# Changing a minibinder against a YdhG-like protein

The target is a YdhG-like domain-containing protein from Lactobacillaceae.

Target sequence: MPSRVKVTDTNDYINKAAIAAQPILSTLAQLITSELLDFTAKIKWNLPFYEHDKQYVSIAAYQAHVSLSISADLDDATLTAAKTAGYATGQKRLNIGLDQPVPVALVRQVLQLIA

Starting binder: DDEEELEDFIEDILAYFKNGKTPPYEIYREARRLIRRYRRELKSEEVEMAVDMLNDILDEIEEEE

This is the structural model for those sequences.
Amino acid sequence: MPSRVKVTDTNDYINKAAIAAQPILSTLAQLITSELLDFTAKIKWNLPFYEHDKQYVSIAAYQAHVSLSISADLDDATLTAAKTAGYATGQKRLNIGLDQPVPVALVRQVLQLIA
Amino acid sequence: DDEEELEDFIEDILAYFKNGKTPPYEIYREARRLIRRYRRELKSEEVEMAVDMLNDILDEIEEEE
């Protein structure tokens, strides 16, 4: 079982992430706080979380990408926009490859699904 | 505490990814059992969030295979 390094807040998580992931994580964190003003930042499951009522968004760095995950399913318009822009998705997440730029407009569209 | 147990399990799975490793198959099976159990027994918003996140993590792991 690999050891778990506990993080204390979003900045700590970002500073401990892979170098290539750090600018992506930083940009996502800034977009989340600017778009979702009522959300409260915290650490859950050793990941940055932003919560308000029943809604949440989190960011996570994986081996080959960063995920932006939200509490709602992505709608068809958002799935189409992600596909057209060349970004992979899951049911409730947008994935940004470590060699891809942060798609600011698409990220804002995803965040508005839970705003 | 059910919420704490689920949180610990999620953190363990994510630790494999942070260290560049794939979780063992036994972990996959246990994770799927926990999801099914906790979805039927959802008692709080916190448990619901944890189950949703674990599902999302498992989908990510399967895509990397």

Every structure and binding outcome here comes from computation, and none has been measured.

## Step 1: A15I + A50R

Binder A15, in helix 1, rests against target R4, and A50, in helix 3, against target W45. Enlarging both gives a predicted loss, so the starting binder remains the working design. The complex cannot be modelled reliably; either site may lack room for a larger side chain.

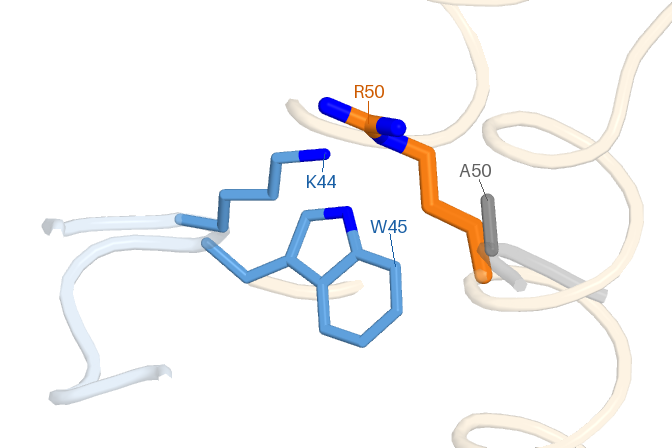
A50R near target K44 and W45, with the old side chain gray, the new one orange and target residues blue. Dashes in these pictures mark polar contacts in a single prediction; the text counts only contacts that most of the models share.

## Step 2: K21E + M49Q + M53F

The binder's loop residue K21 has no lasting contact. In helix 3, M49 touches target K44, W45, F49 and Y56, while M53 touches W45. Predicted affinity rises, and all three changes are kept.

F53 reaches target W45, L47 and F49, Q49 hydrogen-bonds to target K44 and packs against Y56, and E21 grazes target P2. An aromatic ring plausibly suits the hydrophobic patch, though its contribution is not isolated.

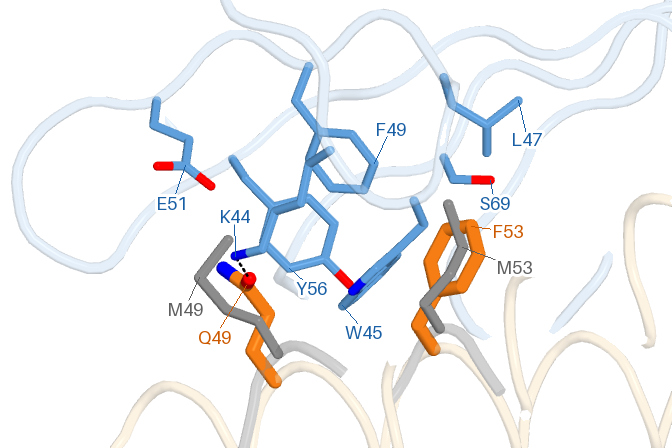
M53F and M49Q among target K44, W45, L47, F49 and Y56.

## Step 3: E21L + E45N

Binder E21 only brushes target P2, while E45, in helix 3, forms a salt bridge with target K54. The variant ranks about level and is not adopted. L21 now packs against P2, and N45 touches K54 without the charge pairing, so the effects may cancel or both be small.

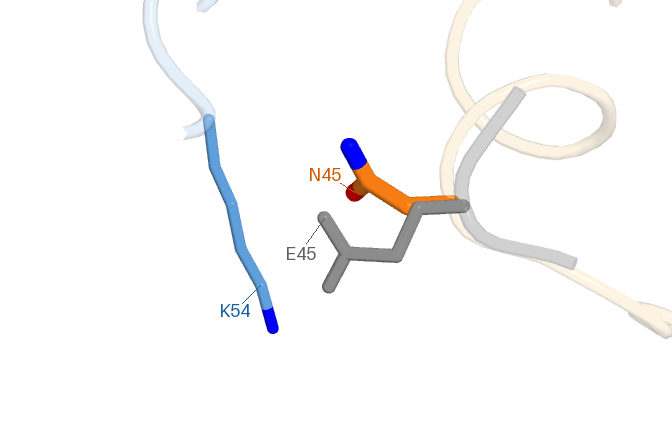
E45N beside target K54.

## Step 4: E7S + Q49I

Binder E7, in helix 1, lies against target W45, and Q49 contacts target K44 and Y56. Predicted binding is essentially unchanged, and the working design stands. S7 hydrogen-bonds to W45, while I49 keeps Y56 but gives up the K44 hydrogen bond, perhaps an even trade.

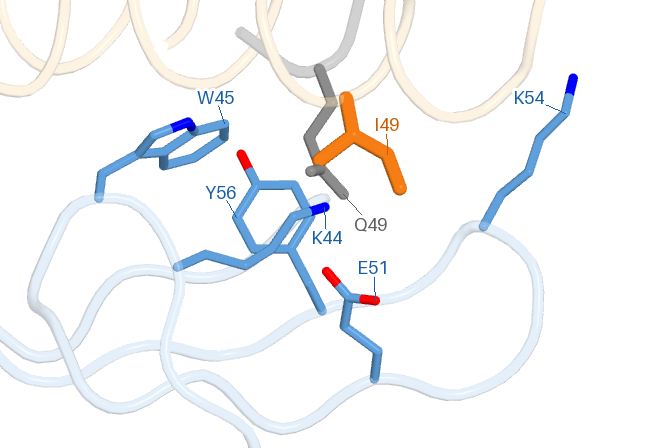
Q49I near target K44, K54 and Y56.

## Step 5: D12E + A50E

In helix 1, binder D12 touches target M1 and pairs with R4; A50 sits against target W45. This variant ranks worse and is dropped. No dependable binding geometry emerges. As in step 1, a long charged residue at 50 may crowd the tryptophan, but neither step tests that alone.

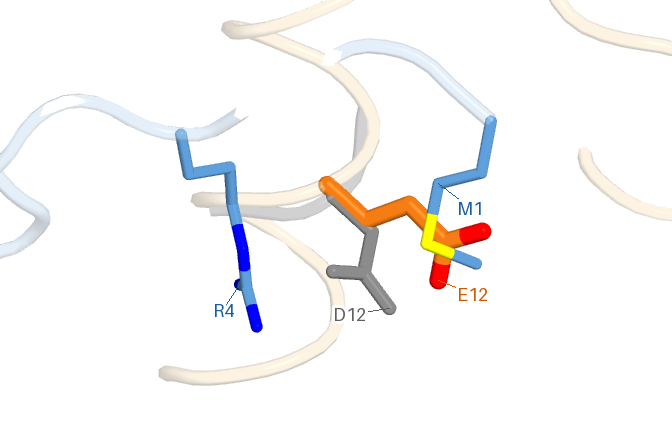
D12E near target M1 and R4.

## Step 6: Y16S + D59F

Binder Y16, in helix 1, covers target M1 and P2, whereas D59, in helix 3, makes no persistent contact. Predicted affinity falls, and neither change is kept. The binder's placement becomes uncertain, leaving lost tyrosine packing as just one possible cause.

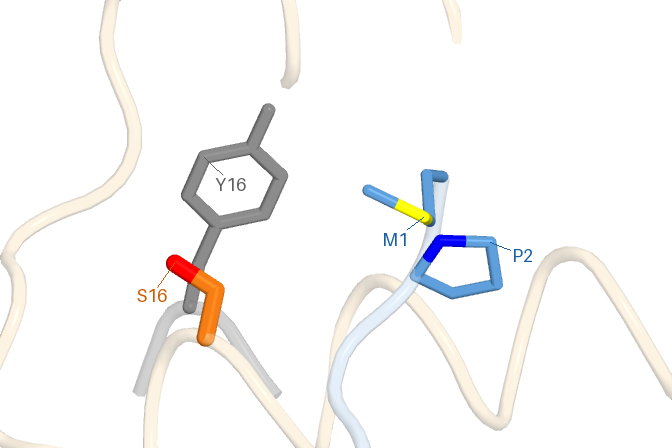
Y16S beside target M1 and P2.

## Step 7: D12N + E60L

Binder D12 meets target M1 and R4. E60, in helix 3, hydrogen-bonds to target H65 and N95 and forms a salt bridge with R93. The result is a better predicted binder and becomes the working design.

N12 retains only M1, L60 packs against target Y62 and R93, and binder K18 also gains Y62. Nonpolar packing around this tyrosine may be worth more than the lost polar bonds, which must compete with water.

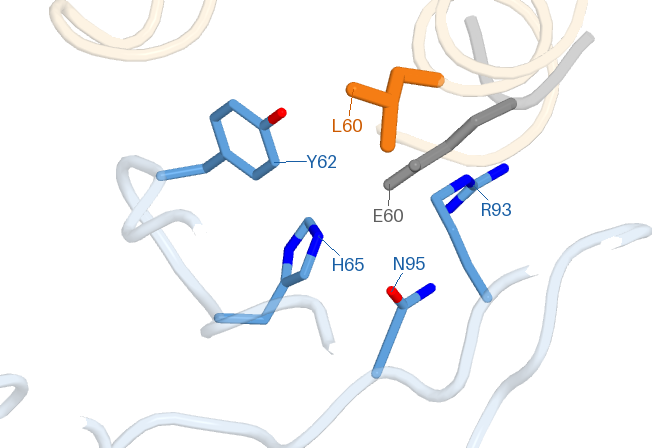
E60L among target Y62, H65, R93 and N95.

## Step 8: E11Y + L60A + E64A

Binder E11, in helix 1, touches target W45 and N46 and pairs with R4 and K6. L60 contacts target Y62 and R93, while E64, in helix 3, has no regular partner. A large predicted loss follows, and the changes are discarded. Without a trustworthy model, both the added bulk at 11 and the trimming at 60 are suspects.

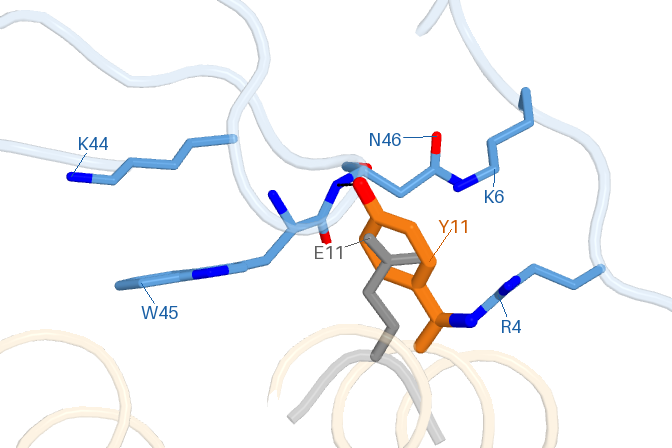
E11Y near target R4, K6, W45 and N46.

## Step 9: E11L

Here binder E11, with its salt bridges to target R4 and K6, is replaced alone. Predicted binding is stronger, and leucine is carried forward. L11 packs against target R4 and W45 while the salt bridges disappear, as does one from binder D8 to R4. A nonpolar neighbor for W45 apparently outweighs those charge pairs.

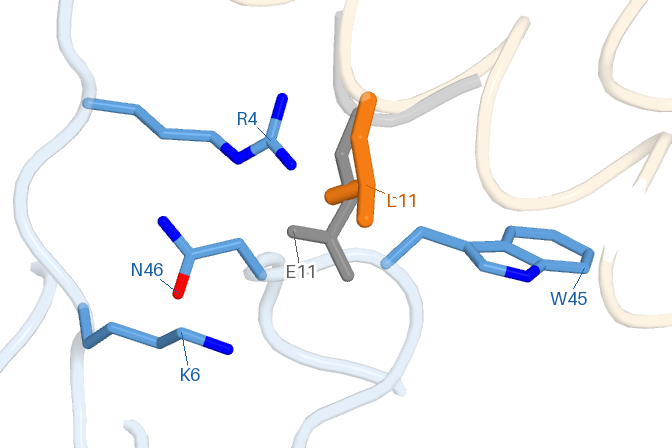
E11L near target R4, K6 and W45.

## Step 10: L11N + N12Q

Binder L11 leans on target R4 and W45, and N12 on target M1. The pair ranks far worse and is set aside. N11 makes a backbone hydrogen bond with R4 but leaves W45, Q12 scarcely reaches R4, and binder Y16 loses target P2. Reduced hydrophobic contact is the likely cost.

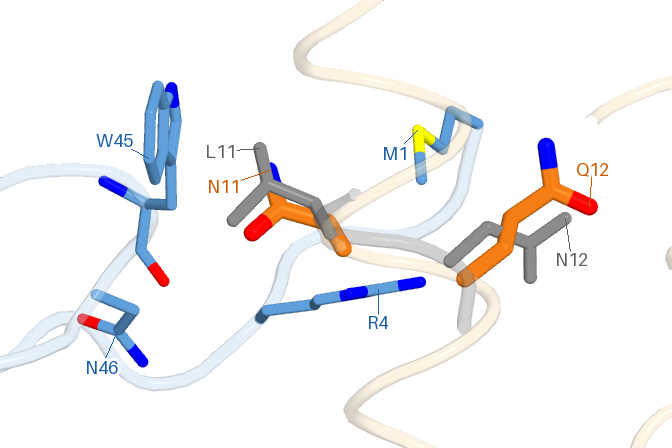
L11N and N12Q near target M1, R4 and W45.

## Step 11: D52S

Binder D52, in helix 3, packs against target K92. With serine, predicted affinity falls, so aspartate stays. S52 only skims target Y56 and K92, and binder D56 loses a backbone hydrogen bond with target R93. Serine may be too short to support this edge of the interface.

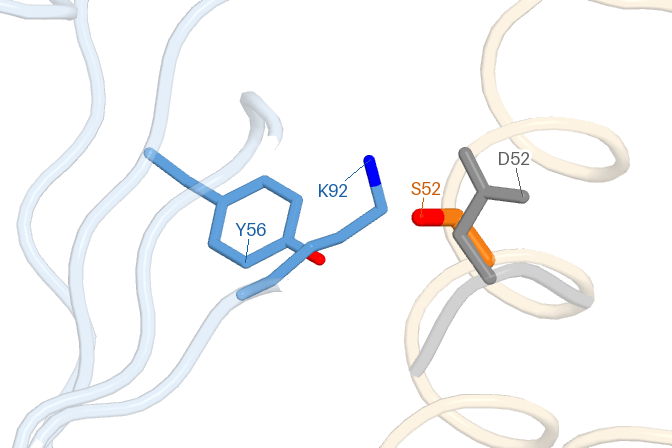
D52S near target Y56 and K92.

## Step 12: L11Y

Tyrosine replaces binder L11, which contacts target R4 and W45. This is a much poorer predicted binder, and leucine remains. Y11 touches target R4 and N46 but, like N11, misses W45. The ring probably cannot fit where leucine does.

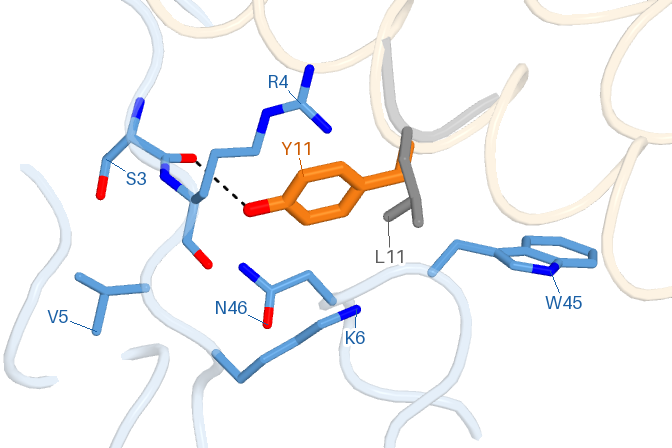
L11Y among target R4, W45 and N46.

## Step 13: F17L + K18E

In helix 1, binder F17 packs against target Y62, and K18 makes a backbone hydrogen bond with target Q63. The predicted gain is large, and both changes join the working design.

L17 keeps Y62. E18 retains the Q63 bond, packs against Y62 and forms a salt bridge with target R4, while binder A15 and Y16 pick up target M1. Reversing the charge near R4 is an appealing explanation, although L17 may contribute.

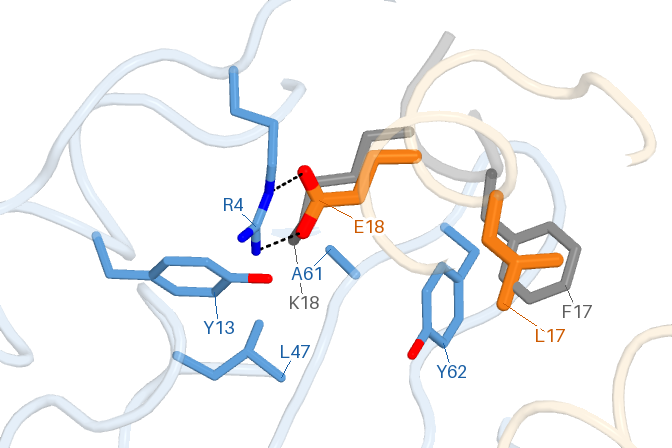
K18E and F17L near target R4, L47 and Y62.

## Step 14: L14W + D52S

Binder L14, in helix 1, nestles among target R4, L47 and Y62; D52 touches target K92. Predicted binding is far weaker, and both changes are rejected. The modelled arrangement is unreliable. D52S already ranked worse alone, and tryptophan may additionally overfill the space at 14.

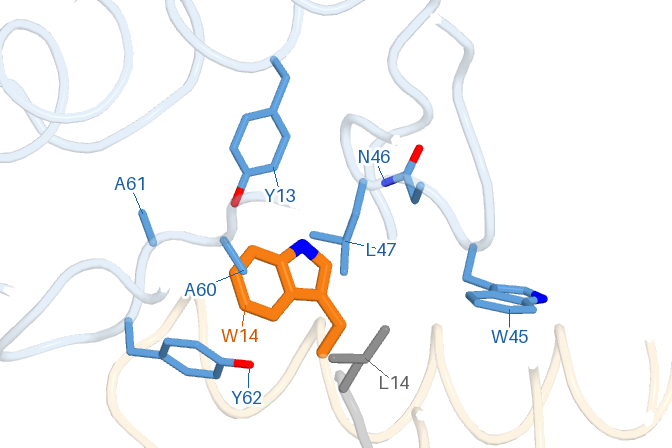
L14W among target W45, L47 and Y62.

## Step 15: E18W

Binder E18 pairs with target R4 and contacts Y62 and Q63. Tryptophan ranks worse, so glutamate is retained. W18 gives up these contacts and merely grazes target Y13 and A61, while binder N12 and Y16 lose target M1. The salt bridge may help hold the target's N-terminus against helix 1.

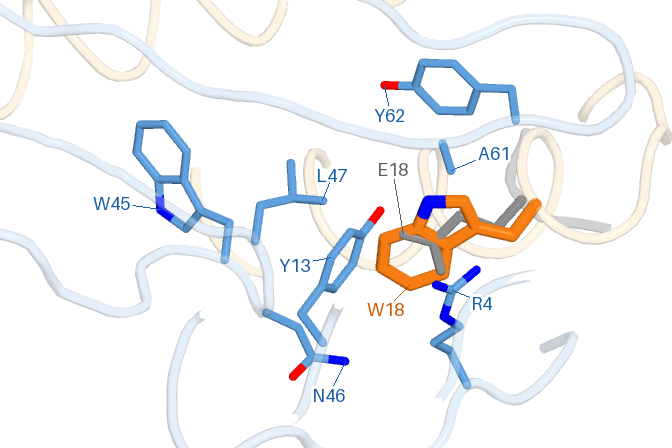
E18W near target R4, Y13, A61 and Y62.

## Step 16: E7L + Q49F

Binder E7 touches target W45, and Q49 contacts target K44 and Y56. Predicted affinity falls sharply, leaving the working design as it is. L7 still meets W45, and the new phenylalanine spreads across target K44, W45, F49, E51 and Y56. Binder D56 loses its backbone bond with target R93, but the contacts do not account for so large a drop.

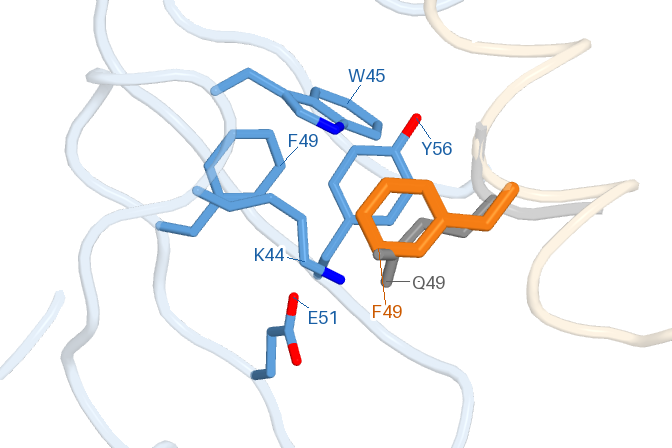
Q49F among target K44, W45, F49, E51 and Y56.

## Step 17: L14E + N19R + N55K

Binder L14 contacts target R4, L47 and Y62. N19, in helix 1, packs against target P2, and N55, in helix 3, just reaches target Q91. Together the changes rank far worse and are abandoned.

E14 hydrogen-bonds to Y62 but loses L47 and R4, R19 leaves P2, and K55 hydrogen-bonds to Q91. Binder Y16 also loses target M1 and P2. The new polar bonds probably cannot repay the lost packing.

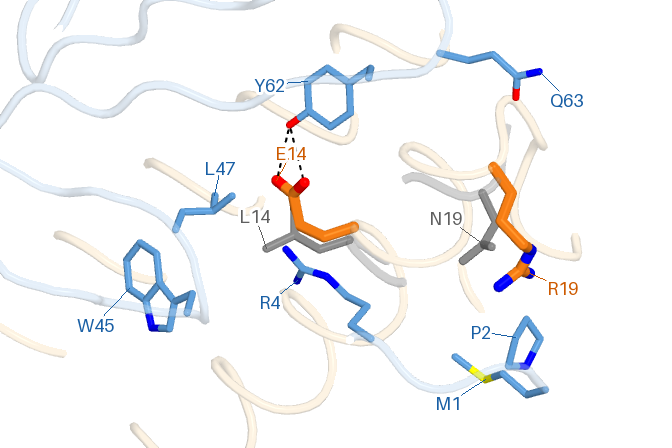
L14E and N19R near target P2, R4, L47 and Y62.

## Step 18: E7D + Q49I

Binder E7 rests on target W45, while Q49 bonds to target K44 and touches Y56. The outcome is a predicted gain, and both changes are kept.

D7 both packs against and hydrogen-bonds to W45. I49 contacts target K54 and Y56, binder E46 pairs with K44, and binder D52 shifts from target K92 to Y56. Q49I made no net difference alongside E7S in step 4, so the benefit may come from D7 or depend on the intervening changes.

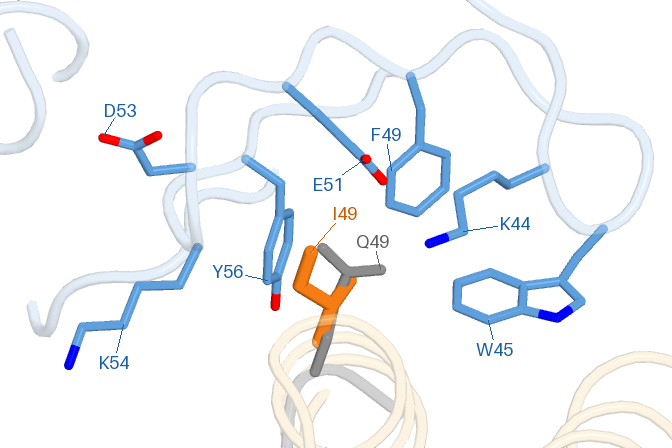
Q49I near target K44, K54 and Y56.

## The final design

The best design ranks far better than the start and has a confidently predicted interface. It carries E7D + E11L + D12N + F17L + K18E + K21E + Q49I + M53F + E60L, with position 49 originally methionine.

Final binder: DDEEELDDFILNILAYLENGETPPYEIYREARRLIRRYRRELKSEEVEIAVDFLNDILDLIEEEE

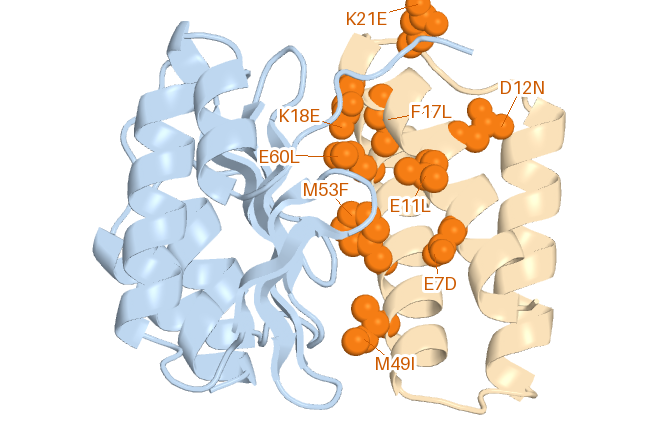
The final complex, with the target pale blue, the binder pale orange and side chains that differ from the start as orange spheres.

## What this target wants

The predictions favor a hydrophobic center on helices 1 and 3. Binder I10, L11, A50 and F53 surround target W45, with D7 adding a hydrogen bond and F53 extending to target L47 and F49. Leucines at binder positions 14, 17 and 60 meet target Y62. Binder I49 covers target Y56, while A15, Y16 and N19 hold the target's N-terminus.

Around this center, the models favor acidic side chains: binder E18 for target R4, E46 for K44, E48 for K54, and D56 and E63 for R93. Not every salt bridge needs preserving, since those at binder positions 11, 12 and 60 are given up in steps with predicted gains.

The clearest changes to avoid are tyrosine at binder position 11, tryptophan at 18 and serine at 52, each a predicted loss alone. Combined changes also counsel against long charged residues at 50, tryptophan or glutamate at 14, serine at 16 and phenylalanine at 49. Overall, the predictions favor side chains that fit the available space over those that merely add bulk or contacts.